# Designing a minibinder for a Thermoproteus endonuclease

The target is a Uri superfamily endonuclease from Thermoproteus.

Target sequence: MSRPSYVVVFECPDASVDTGAKRFVLRRGLYAYVGSCGASCVKRITRHLRRPLKRHWHVDFLPCAPLLAVVFRLDEKELAQRLSARLEYVPRFGSSDDPRALSHLFRVQSLRELLDVISTPSVHYSR

Starting binder: MARRRRRDRIEVKRIELPEDATAEEFRRALARAMAEALEEYARGERSIYIFDFPIPRPRRRRR

The two are predicted to dock like this:
Amino acid sequence: MSRPSYVVVFECPDASVDTGAKRFVLRRGLYAYVGSCGASCVKRITRHLRRPLKRHWHVDFLPCAPLLAVVFRLDEKELAQRLSARLEYVPRFGSSDDPRALSHLFRVQSLRELLDVISTPSVHYSR
Amino acid sequence: MARRRRRDRIEVKRIELPEDATAEEFRRALARAMAEALEEYARGERSIYIFDFPIPRPRRRRR
């Protein structure tokens, strides 16, 4: 029943991103953006992979090149938890719509790091 | 004479795994998709990879 979640990976320069209400600082490197979607997953993600003229979300302001997108049958909270447990994040990015989230944008050192974090369940092993 | 791409293509690629696929099988499929995506990016292409597979959760161990 939960909505699918997705990750879009961006390659970003050193930059300051001003959305009017907030300003975010990016360091050159790879970033993973986390979102959720319903029946319009492909349409929403396609918007991220193109540069929309009309900017609604914080992600629309990124001066970054999208590399890839992956959709998962995984709850967005679980995906975000896996990422936030291990990755540096851009504080409050995208959190205006979700005040309990620390961020929807995470810095990664490599695609391999992202792979390892996504593939590792957040549930502790029982001994 | 510069060669220009007519427009960025965005393709949708579904990755199918059995309902009982292991975490290792999921990891391997994701790694392959990411490697392919890097090659596509170098060519100016983009894909959306859809994993129609619930990520495995550990079952409680028996006592």

All structures and binding outcomes here are computed predictions, with no experiment behind them.

## The second helix and second strand

Step 1. Binder L30 packs against target V70, F72, L115 and I118, binder Y41 against target A65 and L67, and binder I48 against target V42, I45 and L49. Are the helix changes L30V and Y41R, with I48V in the strand, affinity-enhancing, affinity-reducing or neutral?

Result: Predicted to be affinity-reducing, so the starting design remains the incumbent, the best so far. V30 touches target L68 and L115, R41 keeps only target L67, and V48 only target L49. Shorter side chains probably cover this nonpolar surface less well, though no single change can be blamed.

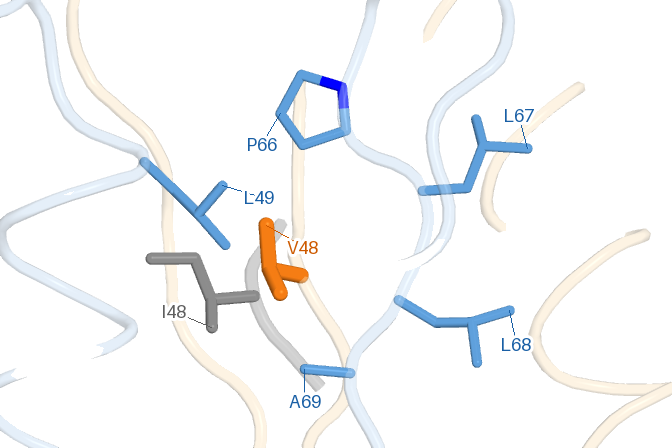
I48V near target L49 and P66 to A69, with the old binder laid onto the new pose, the old side chain gray, the new one orange and target residues blue. Each close-up shows one of several predicted models, with close polar atoms joined by dashes; a bond that most other predictions lack is treated as absent in the text.

Step 2. In the helix, M34 touches target L114 and L115; in the strand, I50 touches target V71. How does a variant with M34F and I50L bind compared with the incumbent?

Result: It is predicted to bind about as well, and is not kept. F34 adds target L68 and V70, while L50 still meets target V71. There seems to be room for the ring, but its extra contacts bring no evident gain.

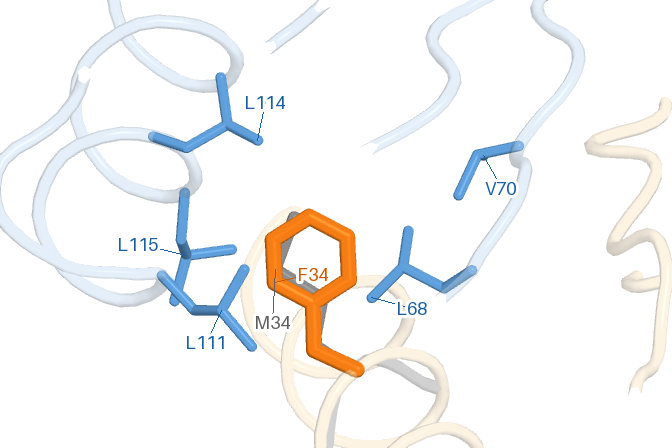
M34F among target L68, V70, L111, L114 and L115.

Step 3. Binder Y49 forms backbone hydrogen bonds with target A69 and V71 and rests on target V70, while I50 touches target V71. Do Y49F and I50E improve, impair or maintain binding?

Result: They likely maintain predicted binding, and the incumbent stays. Both positions keep their contacts, although binder I48 loses target L49. Strand pairing runs through the backbone, which may explain why a missing hydroxyl and a new charge are tolerated.

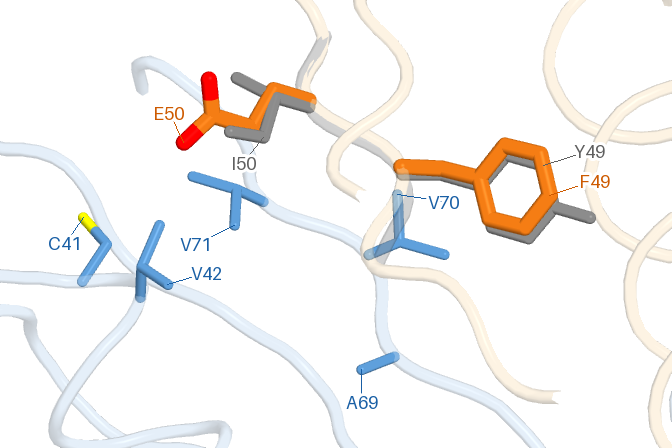
Y49F and I50E beside target C41, V42, A69, V70 and V71.

Step 4. Binder M34 meets target L114 and L115, and binder Y49 and I50 run along target A69 to V71. How would you classify the effect of M34V, Y49L and I50L on affinity?

Result: Neutral in the prediction, and nothing carries forward. V34 keeps only target L115, which binder R27 and A31 lose. The strand holds its contacts and gains a backbone bond from S47 to target A69. Position 49 apparently does not need a ring.

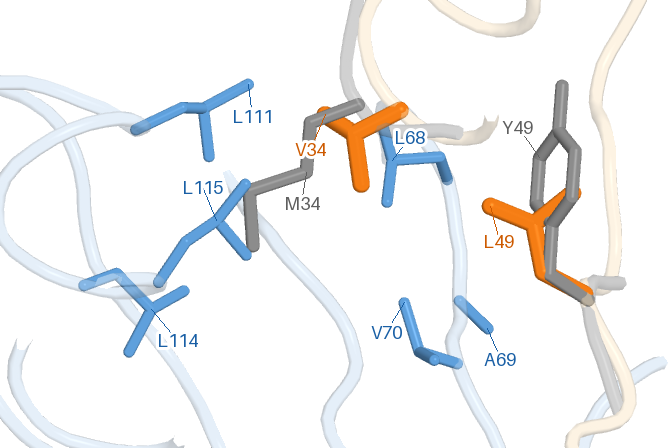
Y49L and M34V with target L68 to V70, L111, L114 and L115.

Step 5. Binder Y49 pairs with target A69 and V71, and D52, in the following loop, forms a salt bridge with target R73. How does binding compare after Y49E and D52T?

Result: It is predicted to be far weaker, and the changes are dropped. No reliable pose emerges. A charge beside nonpolar target V70 is a plausible cause, but its effect cannot be separated from that of D52T.

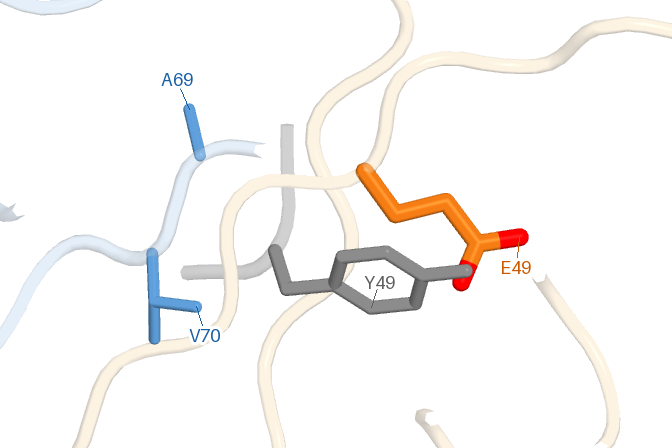
Y49E near target A69 and V70, with the variant laid onto the incumbent's pose.

Step 6. Strand residue S47 only grazes target A69, while Y49 bonds to target A69 and V71 and touches target V70. Do S47V and Y49F help, harm or preserve binding?

Result: They are expected to roughly preserve it, so the incumbent stands. V47 has no lasting contact, and F49 retains only the bond to target A69. These thinner contacts do not explain the level outcome.

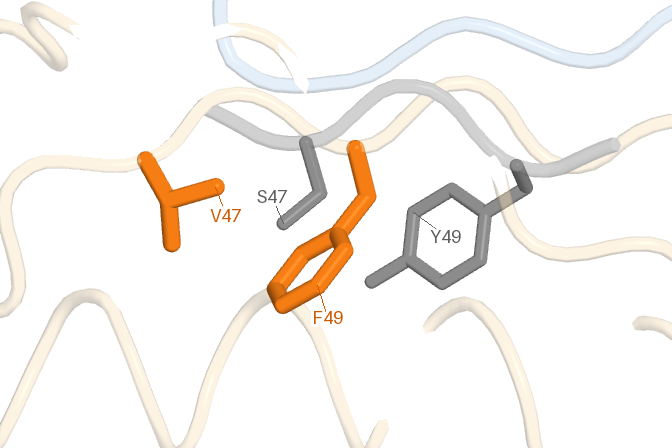
Y49F and S47V, with the old binder laid onto the new pose.

Step 7. Helix residue R27 lies against target L115 and S119, and binder Y49 along target A69 to V71. Do R27M and Y49V enhance affinity, reduce it or leave it alone?

Result: They sharply reduce predicted affinity and are discarded. The binder cannot be placed with confidence. Losing arginine's charge or putting a short, branched side chain against target V70 could each contribute.

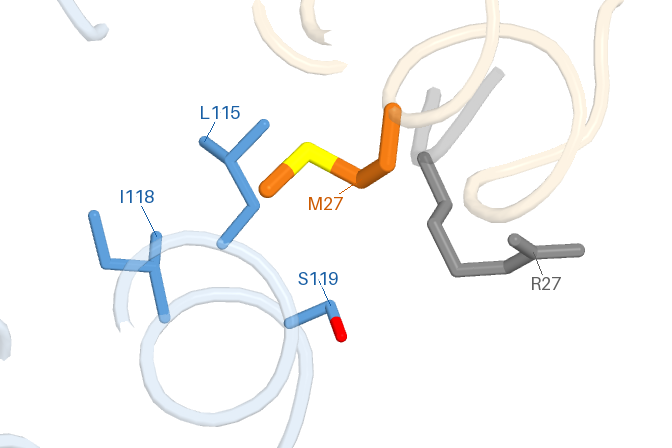
R27M beside target L115, I118 and S119.

Step 8. Binder L30 sits on target V70, F72, L115 and I118, binder Y41 touches target A65 and L67, and loop residue P54 brushes target R73. How well does a variant with L30Q, Y41F and P54R bind?

Result: Far more weakly than the incumbent, by prediction, so it is set aside. There is no trustworthy pose to inspect. Possible causes include polar glutamine on a hydrophobic patch and repulsion between binder R54 and target R73.

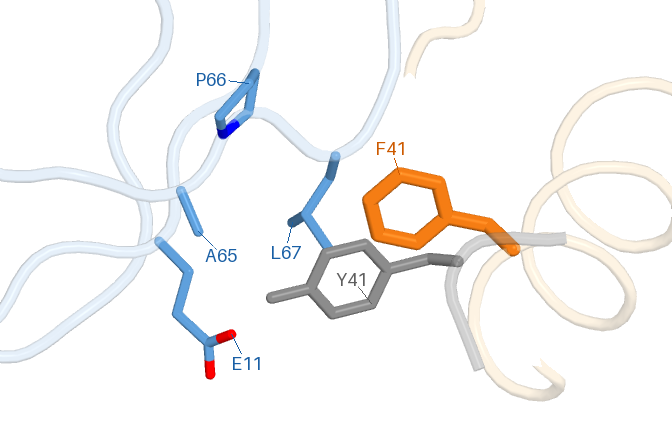
Y41F near target E11, A65, P66 and L67, with the variant laid onto the incumbent's pose.

Step 9. Binder R27 touches target L115 and S119, and binder M34 target L114 and L115. In the strand, F51 rests on target V70 and bonds to target V71. Do R27V, M34F and F51Y improve, impair or maintain binding?

Result: They likely impair predicted binding and are not kept. V27 loses target S119, F34 adds target L68 and L111, and Y51 adds a backbone bond to target A69, while binder Y49 loses target V70. Since M34F is tolerated in step 2, suspicion falls more on the other two changes.

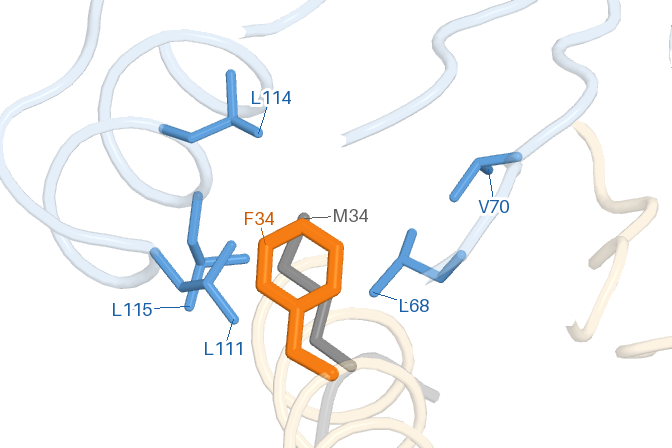
M34F with target L68, V70, L111, L114 and L115.

## The central contacts and their flanks

Step 10. Helix residue F26 touches target F72 and I118, binder Y49 lies along target A69 to V71, and loop residue F53 skims target R73. Is the combination of F26Y, Y49F and F53Q affinity-enhancing, affinity-reducing or neutral?

Result: Predicted to be affinity-enhancing, and it becomes the incumbent. Y26 keeps only target F72, while F49 and Q53 touch what their predecessors do. Binder L38 gains target L67, but D52 loses its salt bridge to target R73, suggesting that the bridge is dispensable. The contacts do not clearly explain the gain.

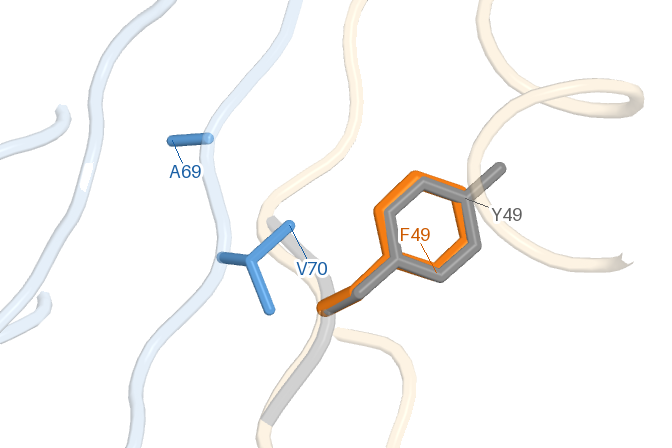
Y49F beside target A69 and V70.

Step 11. R7, in the binder's first helix, has no stable contact. Binder R27 touches target L115 and S119 and forms a salt bridge with target D116, near the like charge of target R112. Binder I48 covers target V42, I45 and L49. How does binding compare after R7E, R27L and I48Q?

Result: It is modelled as far weaker, with no dependable pose, and the incumbent stays. The changes remove a salt bridge and put an amide on a nonpolar patch, either of which could be costly.

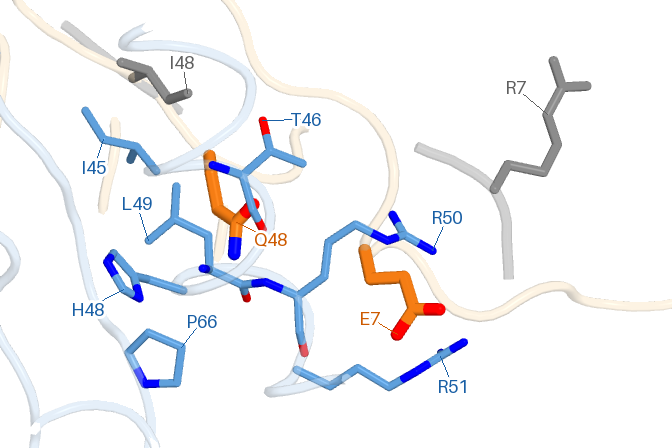
I48Q and R7E near target I45, T46, H48 to R51 and P66, with the variant laid onto the incumbent's pose.

Step 12. I10, in the binder's first strand, packs against target T46, L49 and R50. In the second helix, A23 makes no regular contact and L38 meets target L67 and L111. Do I10T, A23T and L38F help, harm or preserve binding?

Result: They are expected to harm it and are dropped. T10 only brushes target T46 and L49, T23 grazes target S119, and F38 keeps the same partners. Lost packing at position 10 is the most visible candidate.

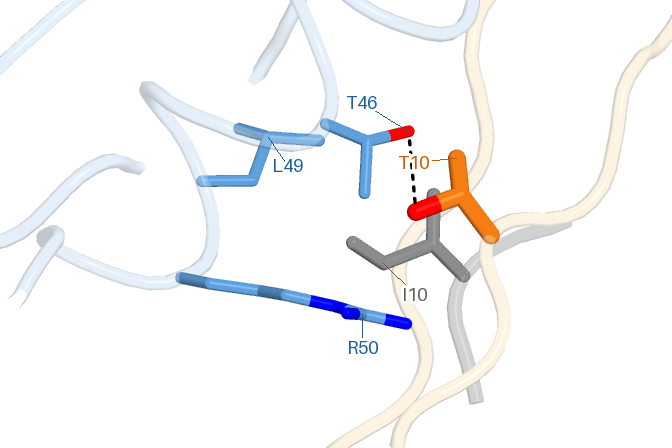
I10T beside target T46, L49 and R50.

Step 13. Binder loop residue R9 has no steady partner, Y26 touches target F72, and helix residue A31 hardly reaches target L115. How would you classify R9D, Y26L and A31W?

Result: Strongly affinity-reducing in the prediction, so none is kept. D9 and L26 make no lasting contact. W31 reaches target L111, R112 and L115, but binder L30, M34 and L38 each lose a partner. The bulky ring may wedge the helix away from its seat.

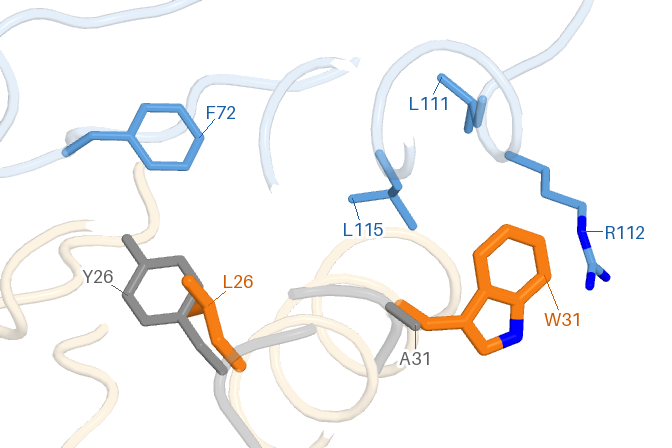
A31W and Y26L with target F72, L111, R112 and L115.

Step 14. Binder A31 grazes target L115, and loop residue P58 rests on target P121. Strand residue R46 bonds to the backbone of target P66 and lies against target P66 and L67. How does a variant with A31H, R46W and P58I compare?

Result: It is predicted to bind far more weakly, leaving the incumbent in place. H31 touches target R112 and L115, but W46 and I58 lose their hold, and binder Y41 loses a hydrogen bond to target E11. Both the lost edge contacts and crowding at position 31 may matter.

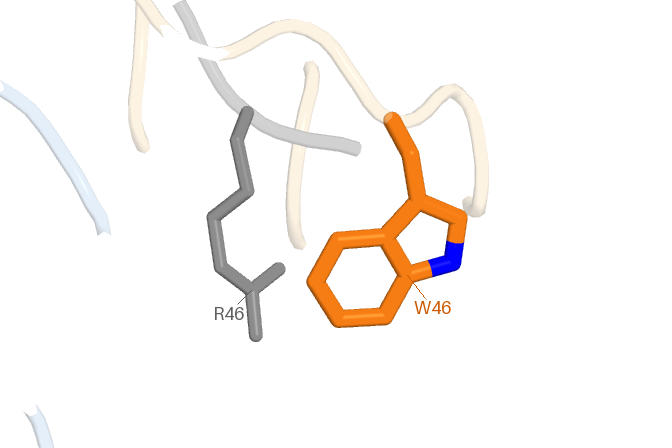
R46W, with the old binder laid onto the new pose.

## The binder's strands and helices

Step 15. Binder I50 touches target V71, while F51 bonds to that residue's backbone and packs against target V70. Do I50V and F51K improve, impair or maintain binding?

Result: They greatly impair predicted binding and are discarded. V50 keeps its contact. K51 makes backbone bonds to target V71 and R73 but no longer covers target V70. Because position 50 tolerates other changes, trading the ring for a charge is the likelier cause.

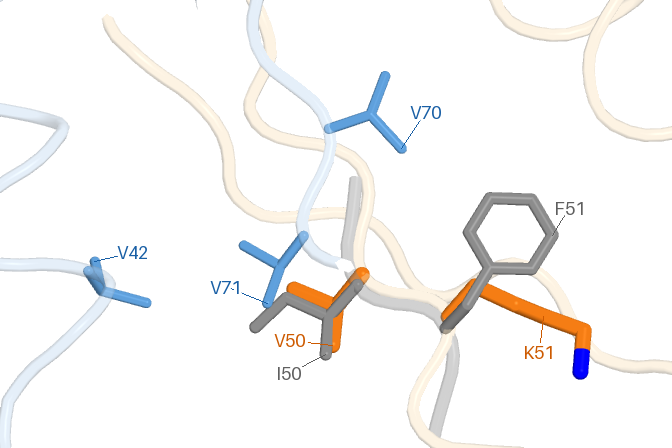
F51K and I50V beside target V42, V70 and V71.

Step 16. V12, in the binder's first strand, touches target V42, binder F49 lies along target A69 to V71, and binder P54 rests on target R73. Do V12F, F49Y and P54Q enhance affinity, reduce it or leave it alone?

Result: Computed affinity falls steeply, and the incumbent stays. F12 and Q54 keep their partners, but the pose shifts and Y49 retains only its bond to target A69. Tyrosine at 49 is accommodated in the starting design, so the bulk of F12 or the loss of a rigid proline seems more suspect.

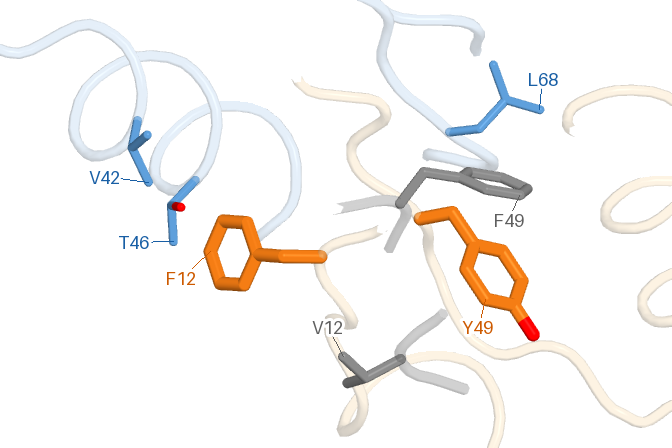
F49Y and V12F near target V42, T46 and L68, with the old binder laid onto the new pose.

Step 17. D8, in the binder's first helix, forms a salt bridge with target R50, and binder L30 touches target V70, F72 and L115. How does a variant with D8E and L30Y bind compared with the incumbent?

Result: It is predicted to bind more tightly and becomes the incumbent. E8 merely grazes target R50. Y30 packs against target F72, L111 and L115 and hydrogen-bonds to the backbone of target L111, while binder I55 gains target I118 and S119. Tyrosine probably helps by combining nonpolar bulk with a polar tip, though neither change is tested alone.

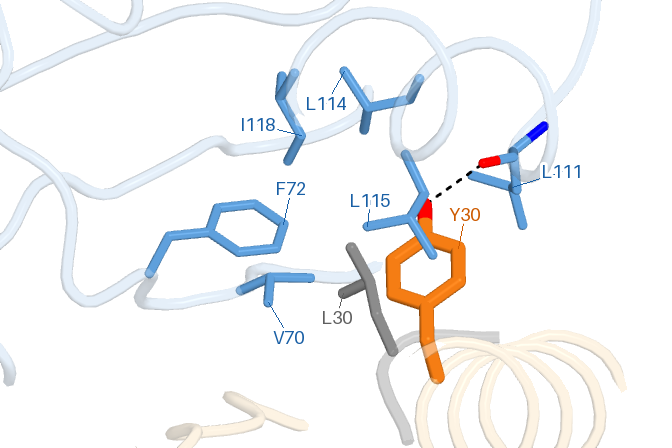
L30Y among target V70, F72, L111, L114, L115 and I118.

## The whole interface

The best design carries D8E, F26Y, L30Y, Y49F and F53Q. It is predicted to bind far better than the start, with a confidently modelled interface.

Final binder: MARRRRRERIEVKRIELPEDATAEEYRRAYARAMAEALEEYARGERSIFIFDQPIPRPRRRRR

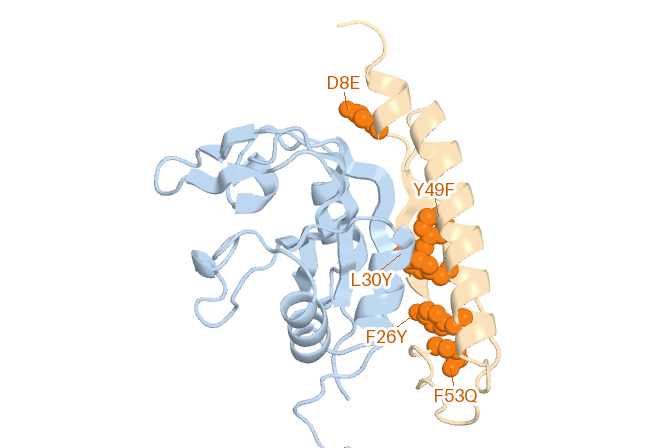
The final complex, with the target pale blue, the binder pale orange and side chains that differ from the start as orange spheres.

What does this target want from a binder?

The predictions favor a strand paired with target A69 to V71, beside a helix covering target L68, F72, L111 and L115. Because changes come in groups, preferences at single positions are inferences. Along the binder's strand, the favored pattern is hydrophobic I48 and F51, with an aromatic residue or leucine at 49; position 50 is more permissive. In its helix, position 30 suits a large side chain, with tyrosine in the best design, 31 stays small, and 34 accepts several nonpolar shapes. At the edges, the better designs keep binder I10, R27, Y41 and R46.

The predictions disfavor variants with charge at binder positions 49 or 51, valine or glutamine at 30 or 48, bulk at 31, or a nonpolar replacement for R27.